Designing a minibinder for an archaeal STAS/SEC14 domain-containing protein

The binder covers a mostly helical surface on its target, an archaeal STAS/SEC14 domain-containing protein. The patch has a nonpolar centre, with loops and positive charges at its edges.

Target sequence: MKWVMHSNKKILYQDYTNLNGDKIAELIPIFTYLKLQYKEIDRLQLLNFTNSYGTKPALNALSEAARVTKHLYTKTAVLGMTGVKKILLNMLNRITSIGAKAFATEEKAKNWLIS

Starting binder, 73 residues: SQDEEFRAVDRNLEELMAMDEVSESSRRRIRALARAFRRFVRRVRRSGVKLSKEDMKALIRAILYVLIDILFN

Backbone model:
Amino acid sequence: MKWVMHSNKKILYQDYTNLNGDKIAELIPIFTYLKLQYKEIDRLQLLNFTNSYGTKPALNALSEAARVTKHLYTKTAVLGMTGVKKILLNMLNRITSIGAKAFATEEKAKNWLIS
Amino acid sequence: SQDEEFRAVDRNLEELMAMDEVSESSRRRIRALARAFRRFVRRVRRSGVKLSKEDMKALIRAILYVLIDILFN
């Protein structure tokens, strides 16, 4: 998990690429703890799920992380939401109210985050 | 509105059933879920019951859990 700059704006980048949902479920609490230590408000975040798979533990971990951290972020973009995963994301957005938006490319996601 | 939420869930289930990557076995299970959901919606509409925001989220979460079982198990 790292801060990246895009057009003089900070974006918190979270790499979940090439992971199964059980490993995602292990990482999310660790990243959530670190997020709560940061001082910044009105943050922008980019989550990359390319070649990753959903599970019930991953859904539960994502839902809880959204609940405890949503006050820190104004926009959330996601990568790797293709096929069935994109439809499941739309449903997850309705139960978490995080309003995550899917993009095909990192560049389009970053441009939307800073707009 | 709760009708907008019901329509969104219905649309998501139809989209999943139409995807080529979904197996025929999974498609049949999603179709059964969609039928059960539509029966529930008809009952709610006839009764005039208004679900709380939390009840709506719980319903959507339950559907999402079943979908994850169908699609990834």
């Amino acid at each position: 998990m790292k801060w990246v700059m895009h057009s003089n704006k900070k974006i918190l980048y979270q790499d979940y690429t090439n992971l199964n949902g059980d490993k995602i479920a292990e990482l999310i609490p660790i990243f959530t703890y670190l997020k709560l230590q940061y001082k910044e408000i009105d943050r922008l975040q980019l989550l990359n799920f390319t070649n990753s798979y959903g599970t019930k533990p991953a859904l539960n971990a994502l839902s809880e992380a959204a609940r405890v951290t949503k006050h820190l972020y104004t926009k959330t973009a996601v990568l790797g939401m293709t096929g069935v995963k994109k439809i499941l994301l739309n449903m997850l957005n309705r139960i978490t109210s995080i309003g995550a938006k899917a993009f095909a490319t990192e560049e389009k996601a970053k441009n939307w985050l800073i707009s | 509105s709760q009708d907008e939420e019901f329509r969104a869930v219905d649309r998501n289930l139809e989209e999943l059933m139409a995807m080529d990557e979904v197996s025929e076995s999974s498609r049949r299970r999603i179709r059964a879920l969609a039928r059960a959901f539509r029966r529930f919606v008809r009952r709610v509409r006839r009764s005039g019951v208004k679900l709380s925001k939390e009840d709506m989220k719980a319903l959507i979460r339950a559907i999402l859990y079943v979908l994850i079982d169908i699609l990834f198990n």

Target L59, V84, I87, L88, M91, L92 and I95 form the centre, bordered by K56, N60 and R94. Binder helix 3 lies across it, while helix 1 and the following loop cover the side running from target R94 to G83. All structures and effects described here come from computation rather than laboratory measurement. Each mutant is made from and compared with the baseline, the best design so far.

Problem: What follows from L16E in helix 1, E21Y in the loop and I68V in helix 3?

Solution: Predicted binding is greatly reduced, and no reliable complex emerges. L16E puts a charge where leucine rested on target V84 and I87, which is plausibly costly, though the other changes may contribute.

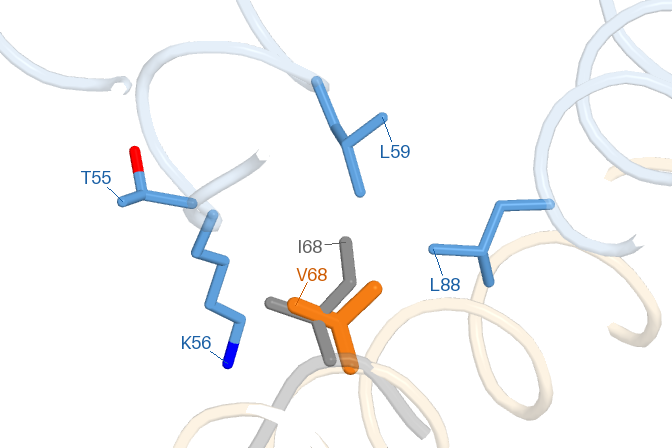
I68V beside target T55, K56 and L59, with the old side chain gray, the new one orange and target residues blue. The close-ups each come from a single predicted structure, whose polar contacts are dashed; the description keeps to bonds found in a majority of the models.

Problem: How does the binder fare with E21A and the helix 3 changes K57M, I63V and L71I?

Solution: This mutant has reduced predicted binding. A21 loses the hydrogen bond to the target V84 backbone, and I71 no longer reaches target L88. V63 still meets target M91.

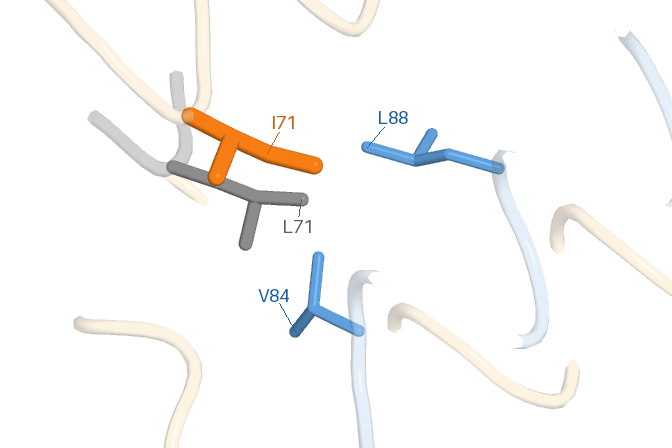
L71I with target V84 and L88.

Problem: What do L16M, M19P, L64N and F72R do together?

Solution: They sharply reduce predicted binding, leaving the binder's placement uncertain. Binder L64 and F72 both cover target L88 in the baseline, so an amide and a charge probably suit these nonpolar sites poorly.

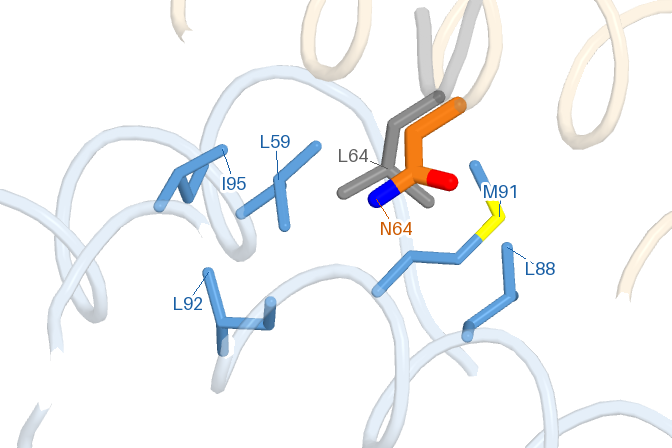
L64N among target L59, L88, M91 and L92.

Problem: What is the effect of E5P, K57A and L67K?

Solution: Predicted binding is much reduced, with no dependable arrangement. Proline removes the salt bridge to target R94 and may disturb helix 1, while K67 puts a charge where leucine touched target L88 and M91.

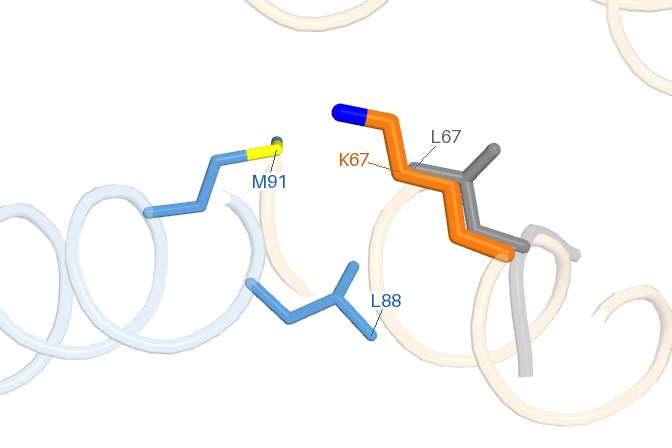
L67K with target L88 and M91.

Problem: How do E5D, R61M and Y65Q compare with the baseline?

Solution: Predicted binding is improved, and all three changes carry forward. D5 keeps the salt bridge to target R94. Q65 retains the hydrogen bond to target N60 but leaves target L59, which binder M61 now reaches. Methionine's flexible, nonpolar chain may suit that spot, although its contribution is not isolated.

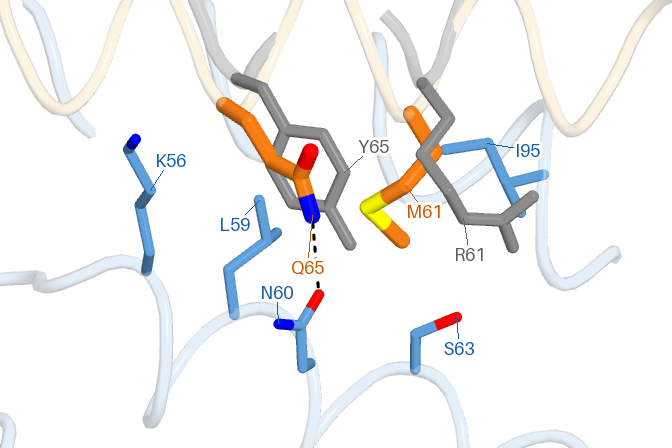
Y65Q and R61M with target K56, L59, N60 and I95.

Problem: What happens with M19L, I63F and L71V?

Solution: The result is reduced predicted binding. L19 preserves the loop's contacts, but F63 only grazes target M91 and the shorter V71 loses target L88. Shape seems to matter even among nonpolar residues.

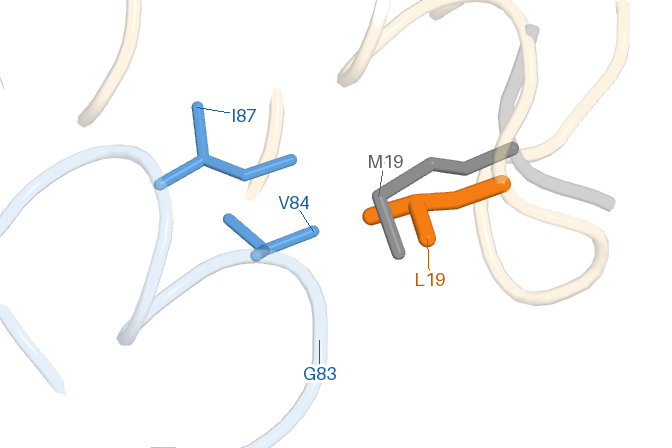
M19L beside target G83, V84 and I87.

Problem: Where do A8R, L16V, M61T and L64F leave the design?

Solution: Predicted binding is essentially unchanged, so the baseline stays. R8 approaches the like charge of target R94, V16 loses target V84, and T61 and F64 lose target L59. New contacts may compensate, including F64 against target I95 and a hydrogen bond from binder K57 to target S97.

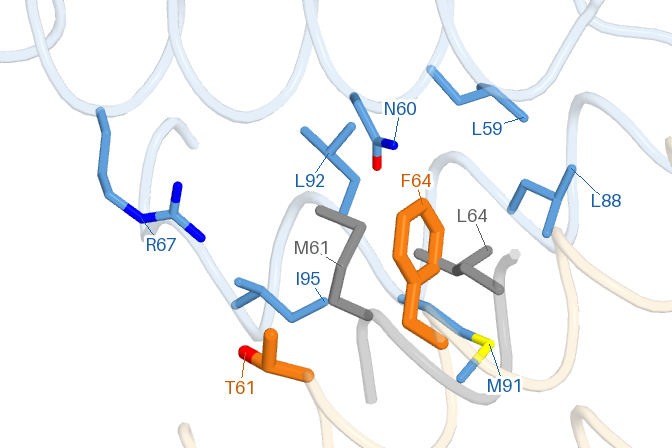
L64F and M61T with target L59, L88, M91 and I95.

Problem: What comes of A8L, L16F, K57H and F72T?

Solution: Predicted binding is strongly reduced. Although F16 gains target L88, the small, polar T72 lets go of target V84 and L88. Binder I63 and L67 also lose target M91, suggesting that helix 3 sits less snugly.

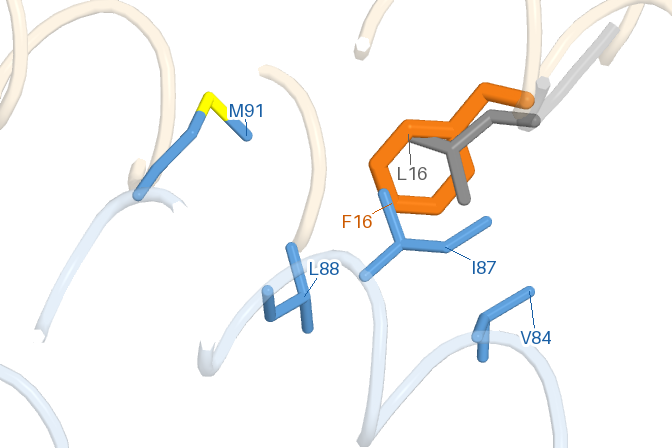
L16F near target V84, I87 and L88.

Problem: How does the design respond to I60Q, Q65L, I68V and D69E, all in helix 3?

Solution: The set improves predicted binding and enters the baseline. L65 trades a hydrogen bond to target N60 for packing, V68 exchanges target K56 for L59, and E69 keeps the salt bridge to target K56. Q60 loses target M91, but binder M61 gains target N60 and S63, and binder L64 gains target I95, so the whole helix may fit better. I68V also appears in the first mutant, showing how a group's result can mislead about one change.

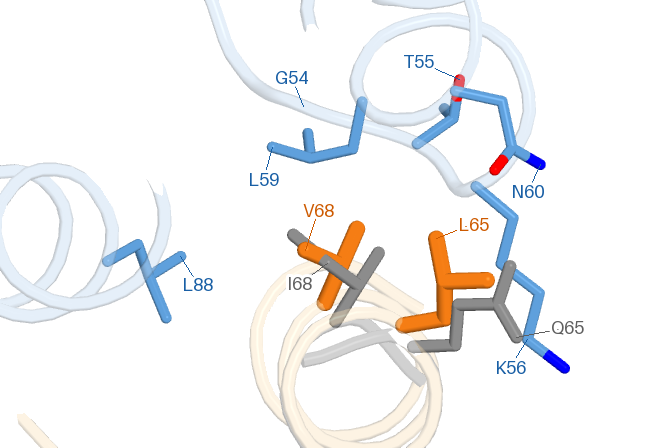
I68V and Q65L with target T55, K56, L59 and N60.

Problem: What results from E21R, K57M and L64Y?

Solution: A large reduction in predicted binding follows. R21 gives up the hydrogen bond to the target V84 backbone. Y64 reaches target S63 in place of L59 and may crowd binder M61, which loses both.

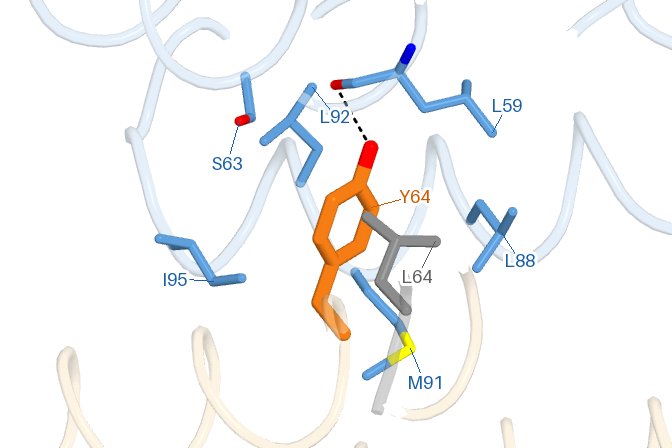
L64Y among target L59, S63, L88 and M91.

Problem: What about N12R in helix 1, with Q60F and L71Y?

Solution: Predicted binding is greatly reduced. R12 keeps target I87 and M91, and F60 adds target R94. However, Y71 loses target L88 and binder M61 and L65 leave target N60, perhaps because the new rings unsettle helix 3.

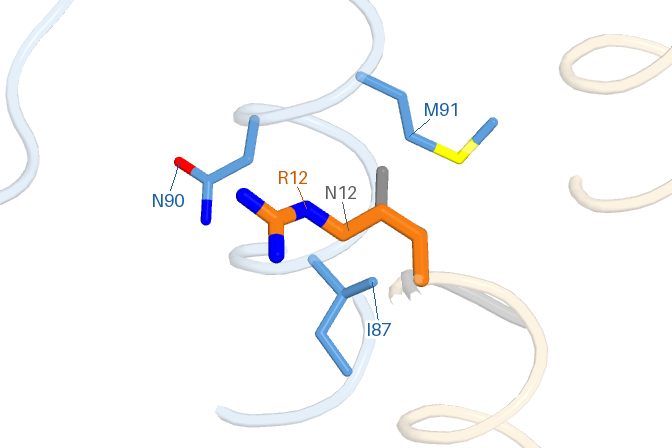
N12R beside target I87, N90 and M91.

Problem: How do V22N in the loop, L65H, L67Q and L71R affect the design?

Solution: They reduce predicted binding severely, and the binder finds no convincing position. Three interface leucines become polar or charged, probably stripping nonpolar cover from target V84, L88 and M91 in particular.

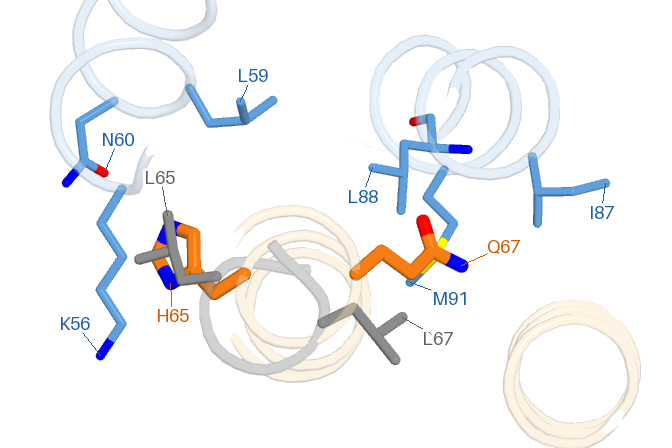
L65H and L67Q, laid onto the earlier pose, near target K56, N60, L88 and M91.

Problem: What do L16Y, E21T and L64F produce?

Solution: Predicted binding is much reduced, and the binder docks differently. Y16 moves from target V84 and I87 to hydrogen-bond with target N60, T21 meets target R67, and F64 lies near target F49 and L62. Losing the original hold around target V84 may permit this shift.

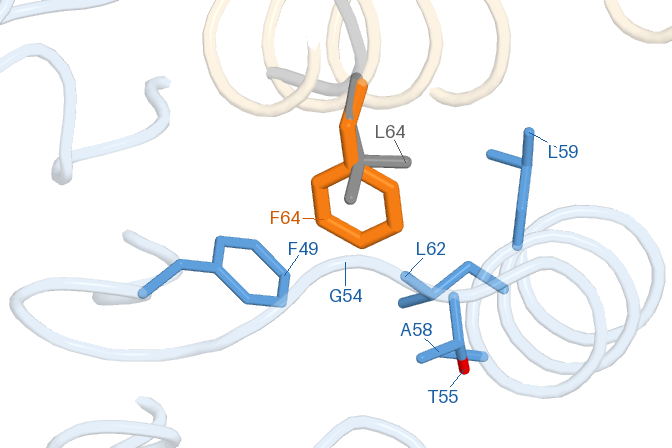
L64F near target F49, A58, L59 and L62, with the old binder laid onto the new pose.

Problem: What is the outcome of E21Y, K57Y and V68P?

Solution: Predicted binding is steeply reduced, with no trustworthy complex. Proline lacks the backbone hydrogen that a helix needs and may distort helix 3 beside target T55 and L59. The glutamate that bonded to target V84 is also gone.

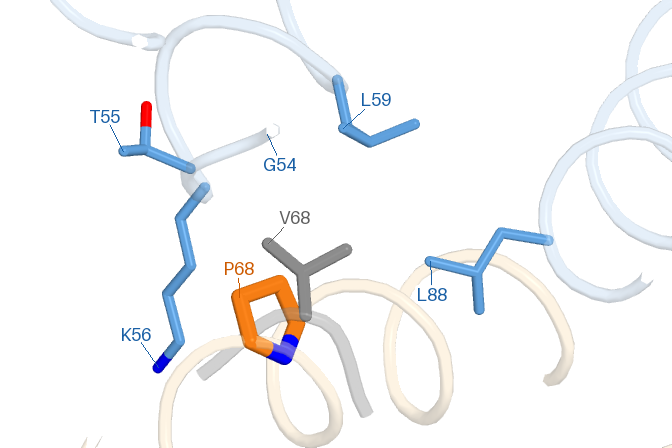
V68P, laid onto the earlier pose, beside target T55, K56 and L59.

Problem: How does a mutant with L64I, E69K, L71R and F72M perform?

Solution: Its predicted binding is greatly reduced. Reversing the charge at binder position 69 removes the salt bridge to target K56. I64 retains only target M91 and L92, R71 has no lasting contact, and M72 keeps only target V84, so all three abandon target L88.

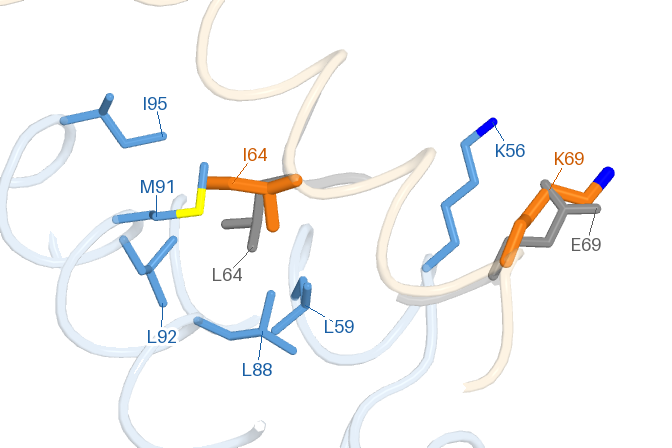
L64I and E69K with target K56, L88, M91 and L92.

Problem: What follows from D5N, M19Q, L65Q and, in helix 2, S47A?

Solution: Predicted binding is reduced. Neutral N5 replaces the salt bridge to target R94 with a hydrogen bond, and Q19 trades target G83 for I87. Q65 regains its hydrogen bond to target N60, but binder M61 loses target N60 and S63. Binder position 47 stays off the interface.

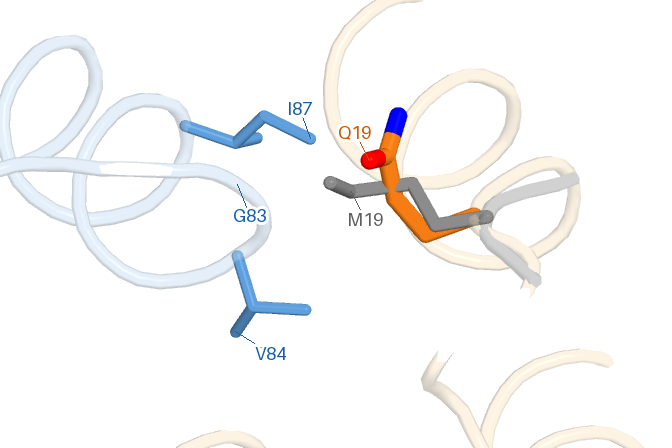
M19Q beside target G83, V84 and I87.

Problem: What happens with Q60D, L65I and L71Y?

Solution: Predicted binding is heavily reduced, despite a new salt bridge from D60 to target R94. I65 loses target N60, Y71 again misses target L88, and binder M61 leaves target N60 and S63. The lost packing apparently outweighs the added charge pair.

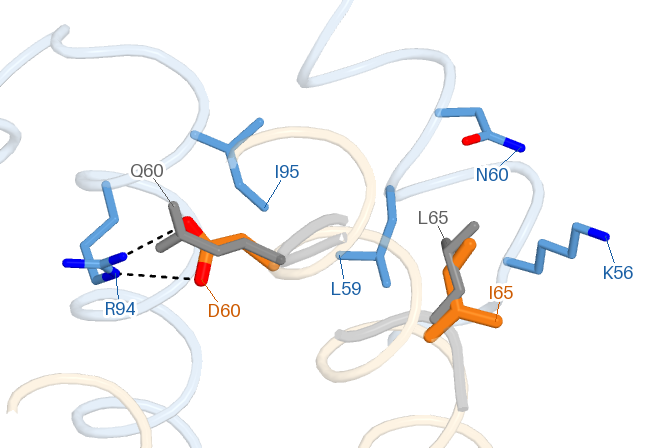
Q60D and L65I with target K56, N60, R94 and I95.

Problem: How do M19I, M61Q, I63W and F72T turn out?

Solution: Predicted binding is greatly reduced, and the binder cannot be placed reliably. Tryptophan may be too bulky beside target M91, while Q61 and T72 put polar groups where nonpolar side chains made broad contact.

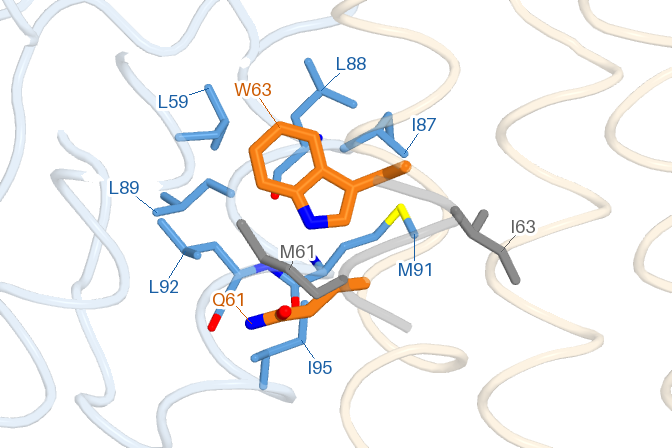
M61Q and I63W, laid onto the earlier pose, near target L59, M91 and I95.

The best design overall carries E5D, I60Q, R61M, Y65L, I68V and D69E. Its predicted binding is improved over the start, and its interface is modelled with confidence.

Final binder: SQDEDFRAVDRNLEELMAMDEVSESSRRRIRALARAFRRFVRRVRRSGVKLSKEDMKALQMAILLVLVEILFN

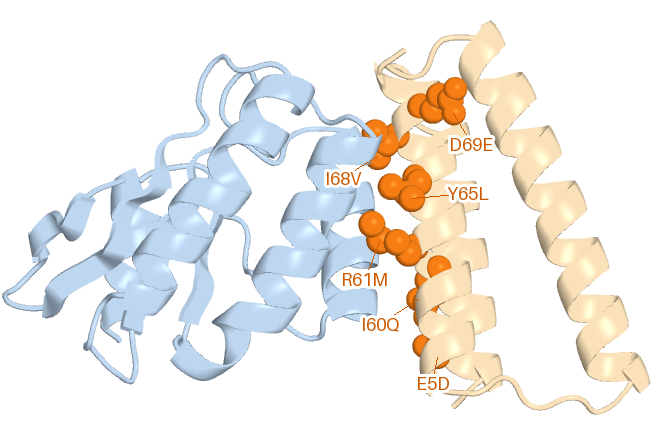
The final complex, with the target pale blue, the binder pale orange and side chains that differ from the start as orange spheres.

Because changes come in groups, preferences at single positions are inferences. The predictions favor a nonpolar face on binder helix 3, with L64, L67, L71 and F72 around target L88, and binder I63 against target M91. Every mutant that alters position 63, 67, 71 or 72 fares worse, while phenylalanine at 64 is tolerated in one combination. Binder M61, L65 and V68 extend this face over the stretch from target T55 to S63.

At the edges, the predictions favor acidic binder residues at 5 and 69, facing target R94 and K56, and glutamate at 21 to bond with the target V84 backbone, with nonpolar binder L16 and M19 nearby. They disfavor polar or charged groups in the nonpolar centre, proline in the contacting helices, bulky rings at binder positions 63 and 71, and edge contacts gained at the expense of central packing.